Q: How does a small protein hold a surface that mixes greasy side chains, charges of both signs, and strand backbone looking for hydrogen-bond partners? The target here is the SUKH-4 immunity protein from Actinomycetes, and the binder is an 86-residue minibinder.
Target sequence: MAEWAGRLKPSPRAAAFEIFGRDGVVFIDPETDAPALRSVTEDGERIFLASPQRLPTTSPLVELILDEPIWVRTADGTLYPAPQDAQYGLSWGYAGTGPGCLAELIDRLLDDITAPGADLSQSPPEPLVQLTALKLPHGTVLTRAQLEAARAGSWLPDVADAEDGQI
Starting binder sequence: SFEEPFKIAEKILIEVLKTGEAVTVTIPESMVPDVAKMLEDKEIAKELFRRLRKVQKENGKKLGLVVTLDGRNLTIYKGIEVSKKR

Predicted complex (target, then binder):
Amino acid sequence: MAEWAGRLKPSPRAAAFEIFGRDGVVFIDPETDAPALRSVTEDGERIFLASPQRLPTTSPLVELILDEPIWVRTADGTLYPAPQDAQYGLSWGYAGTGPGCLAELIDRLLDDITAPGADLSQSPPEPLVQLTALKLPHGTVLTRAQLEAARAGSWLPDVADAEDGQI
Amino acid sequence: SFEEPFKIAEKILIEVLKTGEAVTVTIPESMVPDVAKMLEDKEIAKELFRRLRKVQKENGKKLGLVVTLDGRNLTIYKGIEVSKKR
């Protein structure tokens, strides 16, 4: 989040308007030309960001960052919000539609960084479903090599919640 | 009345729901003040989003939306909201 927020530019167009009935400041992400709305409240900060259907780059995936939102880093060093379909969100840490979409997305992006967000039109590879079902902490970084090994069924990250008997 | 600006936004949203891509429509210069007010005025924007939520429900969707006006360019983006406590 902080790295991405740091590249935002105030909207030079001043004509971008708030749409949620709150006092927020509109920014543009120069890497995607997409708007972001930032609103500071007593409880903290609320950020609204455009969720791309596909990434505007040909630079391949090198990292996936499990946070809110989920991030993709490409080989040129650029950080992007993970592409997301209009129908389905992305999540992890349980068995369900969200983690299934993330597993499909990983499979797509490893092969094609310009692939559209996951729509469950294809069954995700079972080893990636096992990966995205794990209760990995927010901020977990998965490298391309780790993601490829996970897809091949030869590796999974160590999850510390085994101590609480989670099955 | 803001019926015409509302209907334009509803048409744009339908295209966004089909593809997930942001969709821009260039509006007539004469409409710019009304569209700007639709986005700026809290009560008019509430009605706009009530209409957009209805369109989404009719299409089985629950996306977050950003609506922007840049000159004559009216754009709708799908998006997500993140809350950070620091």

A: Each kind of surface asks for something different. Greasy residues such as the target's Phe17, Pro35 and Phe48 want snug, nonpolar partners. Charged ones such as Arg13, Arg54 and Glu18 want an opposite charge, or at least no like charge nearby. The exposed strands want another strand alongside. In the starting model, two binder strands do much of this work. Structures and changes in binding alike are computed here, not measured, so whether any of these designs really binds is unknown.

Q: Start in the middle of the binder's strand 2, where Val66 lies against the target's Pro35 and Phe48. What's the predicted binding outcome of V66I?

A: An improvement, by prediction. Ile66 still meets Pro35 and Phe48 and now also reaches the target's Phe17, Leu49 and Ala50. The likely reason is size: one more carbon fills greasy space that valine leaves open. V66I is carried forward into the parent sequence.

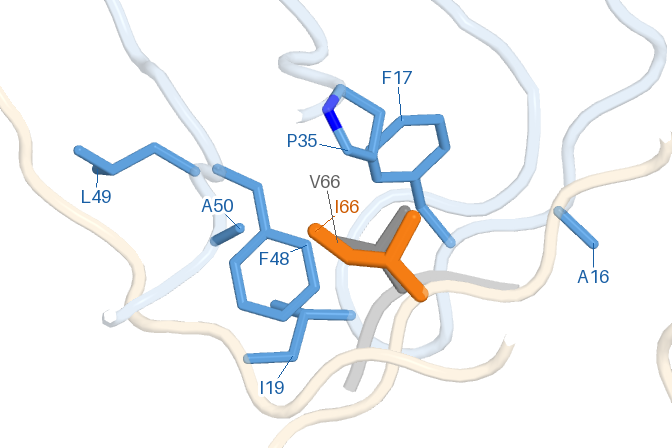
V66I in close-up, old side chain gray and new one orange, with target residues including Phe17, Pro35, Phe48 and Leu49 in blue. These views use one predicted model apiece and draw its polar contacts as dashes; the text goes by what most predictions agree on, which may be fewer bonds.

Q: The next mutant is T19S/E81D/R86H. Thr19, in helix 1, only grazes the target's Gln53; Glu81, in strand 3, rests on Ile19 and Phe48; Arg86, near the tail, sits loosely by Asp43 and Gly44. Could you say whether this is a favourable change for binding the target?

A: Neutral in the prediction, neither favourable nor harmful, so the parent sequence stays. Ser19 is as loosely placed as threonine was, and His86 settles against Gly44. Asp81 gives up Ile19 and Phe48 but forms a salt bridge with the target's Arg46. Perhaps that charge pairing offsets the lost greasy contact.

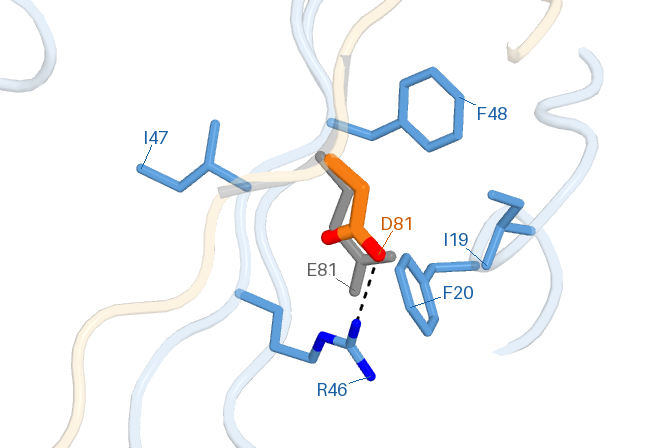
E81D in close-up, with target residues including Ile19, Arg46 and Phe48.

Q: Does E21N/L65E/T68Q weaken binding? Loop residue Glu21 touches the target's Gln53 and pairs with Arg54, Leu65 in strand 2 hydrogen-bonds through its backbone to Glu18, and Thr68, further along that strand, leans on Pro35.

A: No, predicted binding looks unaffected, and the parent sequence is kept. Asn21 swaps the salt bridge for a hydrogen bond to Gln53. Glu65 keeps the backbone bonds but brings a negative charge close to Glu18, while Gln68 spreads over Arg13 and Ala15 as well as Pro35. Gains and losses may cancel; the mutant cannot separate them.

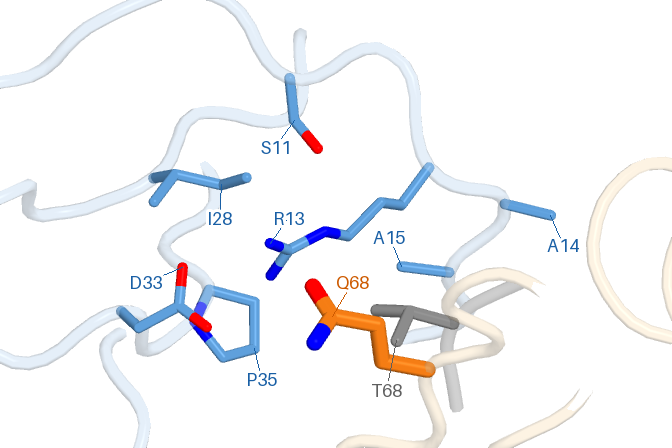
T68Q in close-up, with target residues including Arg13, Ala15 and Pro35.

Q: Now the loop after strand 3, where Lys85 hovers near the target's Asp43 and Gly44 without a firm contact. What's the predicted outcome of K85R?

A: No meaningful shift is predicted, and the replacement is not kept. Arg85 is just as loosely placed, near Asp43 only. That fits a swap that preserves the positive charge without finding it a partner.

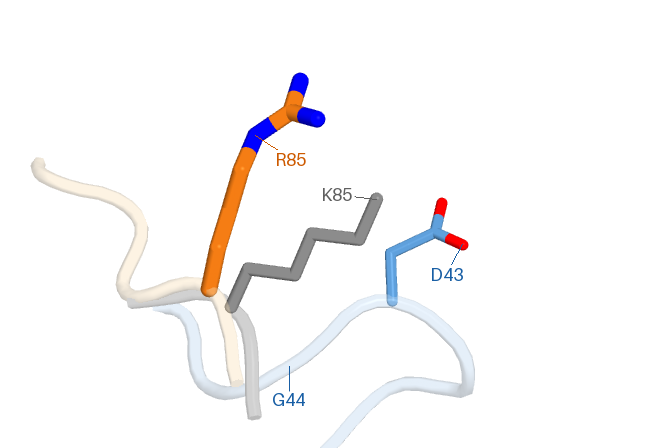
K85R in close-up, with the target's Asp43 and Gly44.

Q: Consider V82A/S83T/K84I, at the end of strand 3. Val82 touches the target's Met1, Glu68 and Pro69 and pairs by backbone with Ile47. Ser83 lies on Arg46. Lys84 rests on Met1 and pairs by backbone with Glu45. Is the mutant favourable for binding?

A: Yes, favourable, according to the prediction. Ala82 keeps the backbone pairing and Pro69 but lets go of Met1 and Glu68, and Thr83 has only loose contacts. Ile84 keeps its backbone bond and now covers Met1, Ala2 and Ile47. A greasy side chain plausibly suits that patch better than a charged lysine, though the three replacements are not tested apart. All three join the parent sequence.

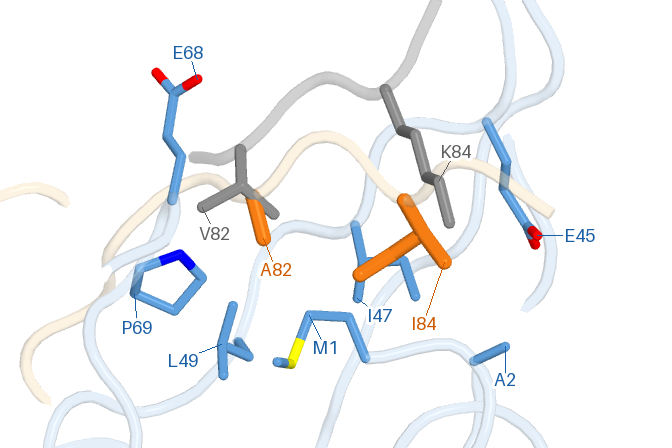
V82A and K84I in close-up, with target residues including Met1, Ala2, Ile47 and Pro69.

Q: Does Y77F/E81K weaken binding? Both sit in strand 3: Tyr77 lies against the target's Pro35 and Ala50, and Glu81 forms salt bridges with Arg22 and Arg46.

A: No, the prediction shows no real change, and the parent sequence stands. Phe77 keeps both of tyrosine's contacts, so the ring seems to matter more than its hydroxyl. Lys81 loses both salt bridges and moves onto Phe48. The contacts do not explain why that loss carries no predicted cost.

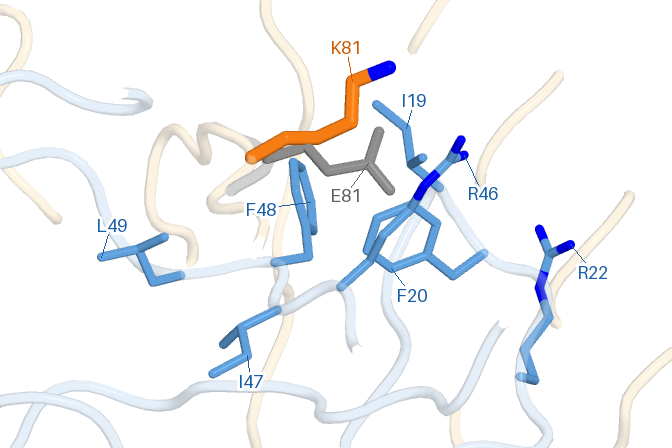
E81K in close-up, with target residues including Arg22, Arg46 and Phe48.

Q: Next is G64E/K85R. Gly64, at the start of strand 2, comes loosely near the target's Glu18 and Phe48, and Lys85 has no steady partner in this parent. What's the binding outcome?

A: An improvement is predicted. Glu64 lies along Ile19 and Phe48, while Arg85 forms salt bridges with the target's Asp67 and Glu68 and touches His138. Positive arginine suits that acidic pair, which may account for part of the gain. K85R alone, in an earlier parent, found no such partners and changed nothing, so the credit stays shared. Both replacements are carried forward.

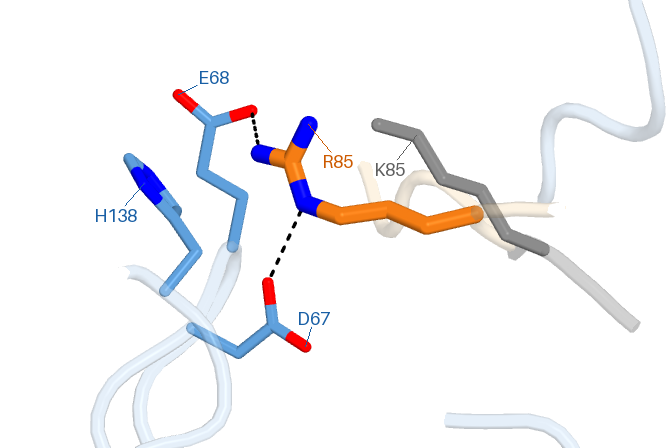
K85R in close-up, with the target's Asp67, Glu68 and His138.

Q: Return to strand 2 with I66W/V67M. Ile66 nestles among the target's Phe17, Pro35, Phe48, Leu49 and Ala50, and Val67 pairs by backbone with Ala16. Is this a favourable change?

A: No, it is strongly unfavourable in the prediction, and the parent sequence is unchanged. Met67 keeps its backbone pairing. Trp66 still meets Phe17 and Pro35 but shifts toward Ala36 and Leu37, losing Phe48, Leu49 and Ala50. The likely trouble is bulk, with the indole too large for isoleucine's place, although V67M could contribute.

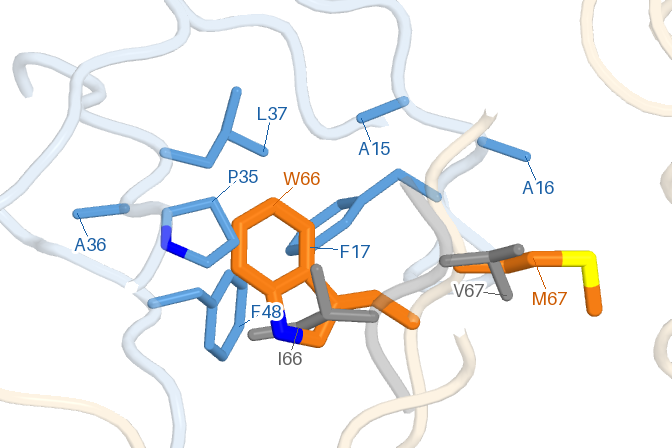
I66W and V67M in close-up, with target residues including Ala16, Phe17, Pro35 and Leu37.

Q: Does Y77A weaken binding? In the current parent, Tyr77 covers the target's Ala34, Pro35 and Ala50.

A: Yes, predicted binding is weaker, and tyrosine stays. Ala77 only brushes Ala50, and neighbouring Lys78 trades its contacts with Ser51 for hydrogen bonds at Gln84 and Asp85. With a single replacement, the drop traces to this position: the small methyl probably leaves greasy surface uncovered.

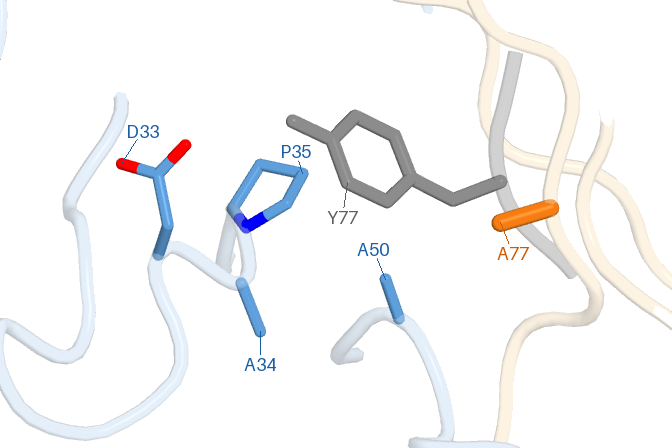
Y77A in close-up, with the target's Asp33, Ala34, Pro35 and Ala50.

Q: What's the predicted outcome of F49L/L65I/I66N? Phe49, in helix 3, touches the target's Ala16, Phe17 and Glu18. Leu65 holds Glu18 through its backbone, and Ile66 fills the greasy pocket described above.

A: A reduction, by prediction, so none of the three is kept. Leu49 loses Ala16, Ile65 loses its backbone bonds to Glu18, and Asn66 keeps only Phe48. Polar asparagine is a poor match for a greasy pocket, which may be part of the cause, but the mutant does not apportion the loss.

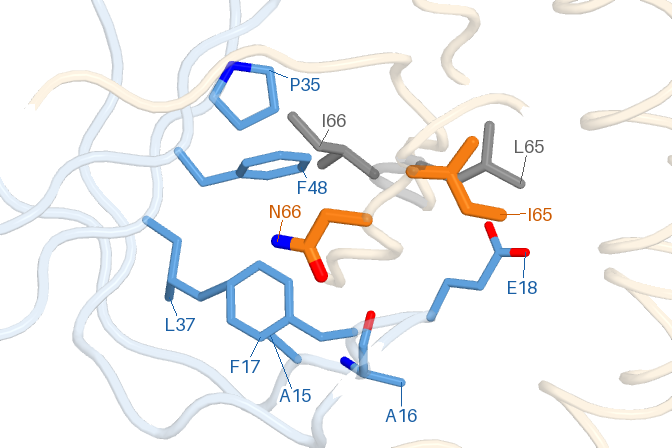
I66N and L65I in close-up, with target residues including Phe17, Glu18, Pro35 and Phe48.

Q: Could you say whether V67A/Y77R is favourable? Val67 pairs with the target's Ala16 through its backbone, and Tyr77 covers Ala34, Pro35 and Ala50.

A: No, unfavourable in the prediction, and the parent sequence remains. Ala67 keeps the backbone pairing. Arg77 still reaches Pro35 and Ala50 but leaves Ala34, and Lys78 loses hydrogen bonds to the backbone of Ser51 and Gln84. A charged side chain probably suits this greasy ground less well than an aromatic ring, though V67A may share the blame.

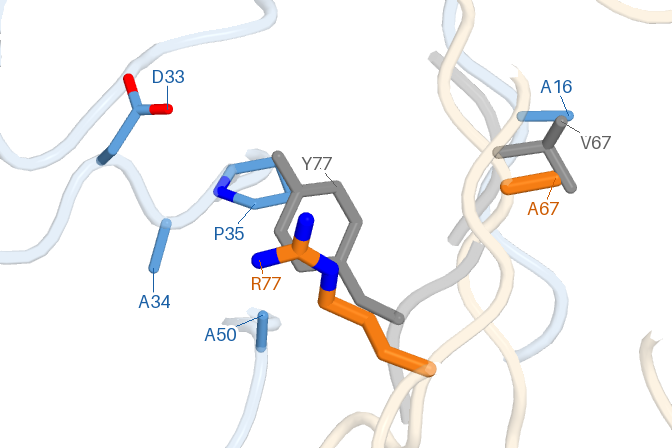
Y77R and V67A in close-up, with target residues including Ala16, Ala34, Pro35 and Ala50.

Q: Does G20A weaken binding? Gly20 is in a loop, loosely beside the target's Gln53 and Ala86.

A: Yes, a weaker interface is predicted, and glycine stays. Ala20 actually makes firmer contact with both residues, but Ile66 loses Ala50 and Tyr77 loses Ala34. The added methyl may crowd a tight spot and disturb better contacts elsewhere.

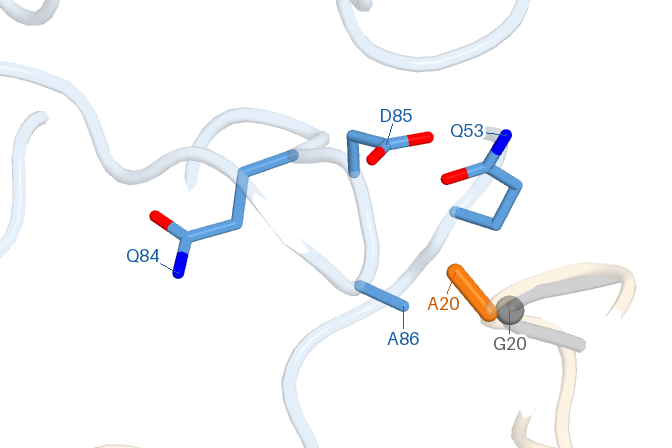
G20A in close-up, with the target's Gln53, Gln84, Asp85 and Ala86.

Q: What's the outcome of E64K/K78E/I80V? Glu64 lies on the target's Ile19 and Phe48. Lys78 pairs by backbone with Ser51, and its side chain hydrogen-bonds to the backbone of Ser51, Pro52 and Gln84. Ile80 pairs by backbone with Leu49 and touches Leu49, Ser51 and Pro69.

A: A reduction is predicted, and the parent sequence holds. Lys64 loses Ile19, and Val80 loses Pro69. Glu78 keeps the backbone pairing but trades lysine's three side-chain bonds to target backbone for one to Gln84's side chain. That exchange is a plausible cause, but the three replacements are not separated.

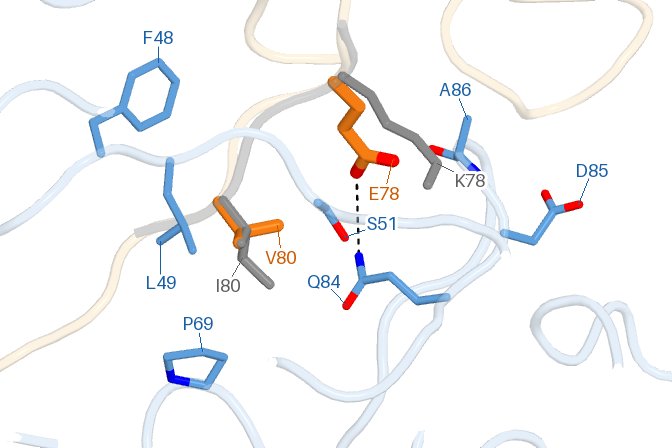
K78E and I80V in close-up, with target residues including Ser51, Pro69, Gln84 and Ala86.

Q: Is F49M/E81W/A82M favourable? Phe49 touches the target's Ala16, Phe17 and Glu18, Glu81 pairs with Arg46, and Ala82 rests on Pro69 while pairing by backbone with Ile47.

A: Neutral, as far as the prediction shows, so the parent sequence stays. Met49 swaps Glu18 for Phe20. Trp81 covers Ile19, Arg46, Ile47 and Phe48 but gives up the salt bridge. Met82 adds Met1, Trp4, Ile47 and Trp71, while Ile84 loses Met1 and Ala2. The new greasy contact may simply offset what is lost.

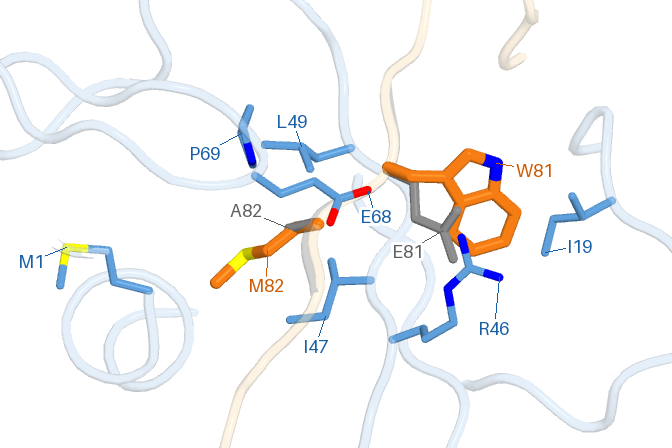
A82M and E81W in close-up, with target residues including Met1, Arg46, Ile47 and Pro69.

Q: Does E21Y/G79A weaken binding? Glu21 touches the target's Gln53 and forms a salt bridge with Arg54, while Gly79, in strand 3, passes loosely by Phe48 through Ser51.

A: Yes, by a large margin in the prediction, and neither replacement is kept. Tyr21 touches only Gln53, and Ala79 is loosely near Phe17 and Leu49. Leu65 also loses its backbone bonds to Glu18. Tyrosine has no negative charge to offer Arg54, a likely part of the loss, but G79A's share is unknown.

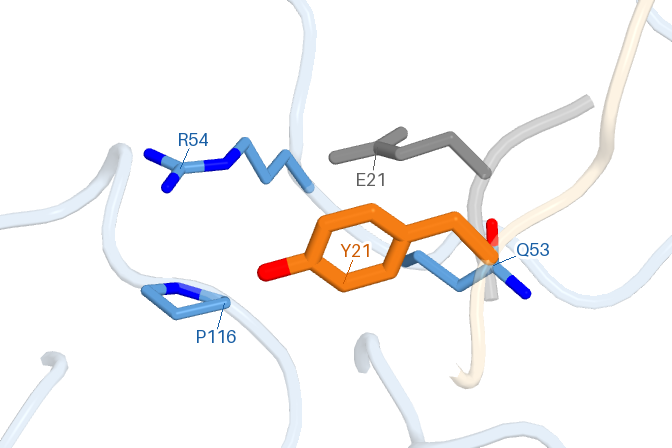
E21Y in close-up, with the target's Gln53, Arg54 and Pro116.

Q: Which design is the overall best, then?

A: The parent sequence that now carries G64E, V66I, V82A, S83T, K84I and K85R. Its predicted binding is far better than the starting design's, and its modelled interface is confident.
Final binder sequence: SFEEPFKIAEKILIEVLKTGEAVTVTIPESMVPDVAKMLEDKEIAKELFRRLRKVQKENGKKLELIVTLDGRNLTIYKGIEATIRR

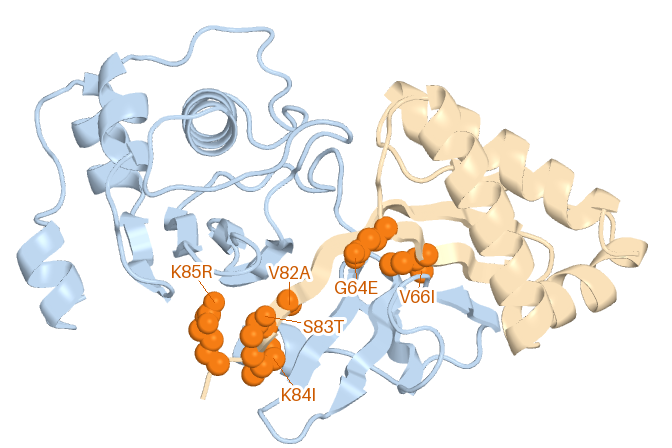
The whole final complex, target pale blue and binder pale orange, with the side chains that differ from the start as orange spheres.

Q: What does this target want from a binder?

A: The predictions favor two binder strands laid along the target's own, with side chains matched to each patch. Position 66 carries the greasy centre and favors isoleucine: valine fills less, and the mutants bearing tryptophan or asparagine there fare worse. Position 77 favors an aromatic ring; phenylalanine appears tolerated, alanine is not, and arginine looks poor.

At the edges, charge matters. Arginine at 85 suits Asp67 and Glu68, provided it reaches them. Glutamate at 21 suits Arg54; asparagine passes in one combination, whereas tyrosine appears in a badly losing one. Isoleucine at 84 and glutamate at 64 belong to improved combinations, so their separate worth is less sure. Lysine at 78 is probably worth keeping for its bonds to target backbone. Position 81 looks forgiving, since aspartate, lysine and tryptophan all pass, each in company.

What to avoid is bulk or polarity in the pocket around 66, loss of the ring at 77, and even a methyl group at Gly20. Gly79 deserves similar caution, with less certainty. More contact is not always better: the alanine at 20 touches more of the target, yet its predicted binding is weaker.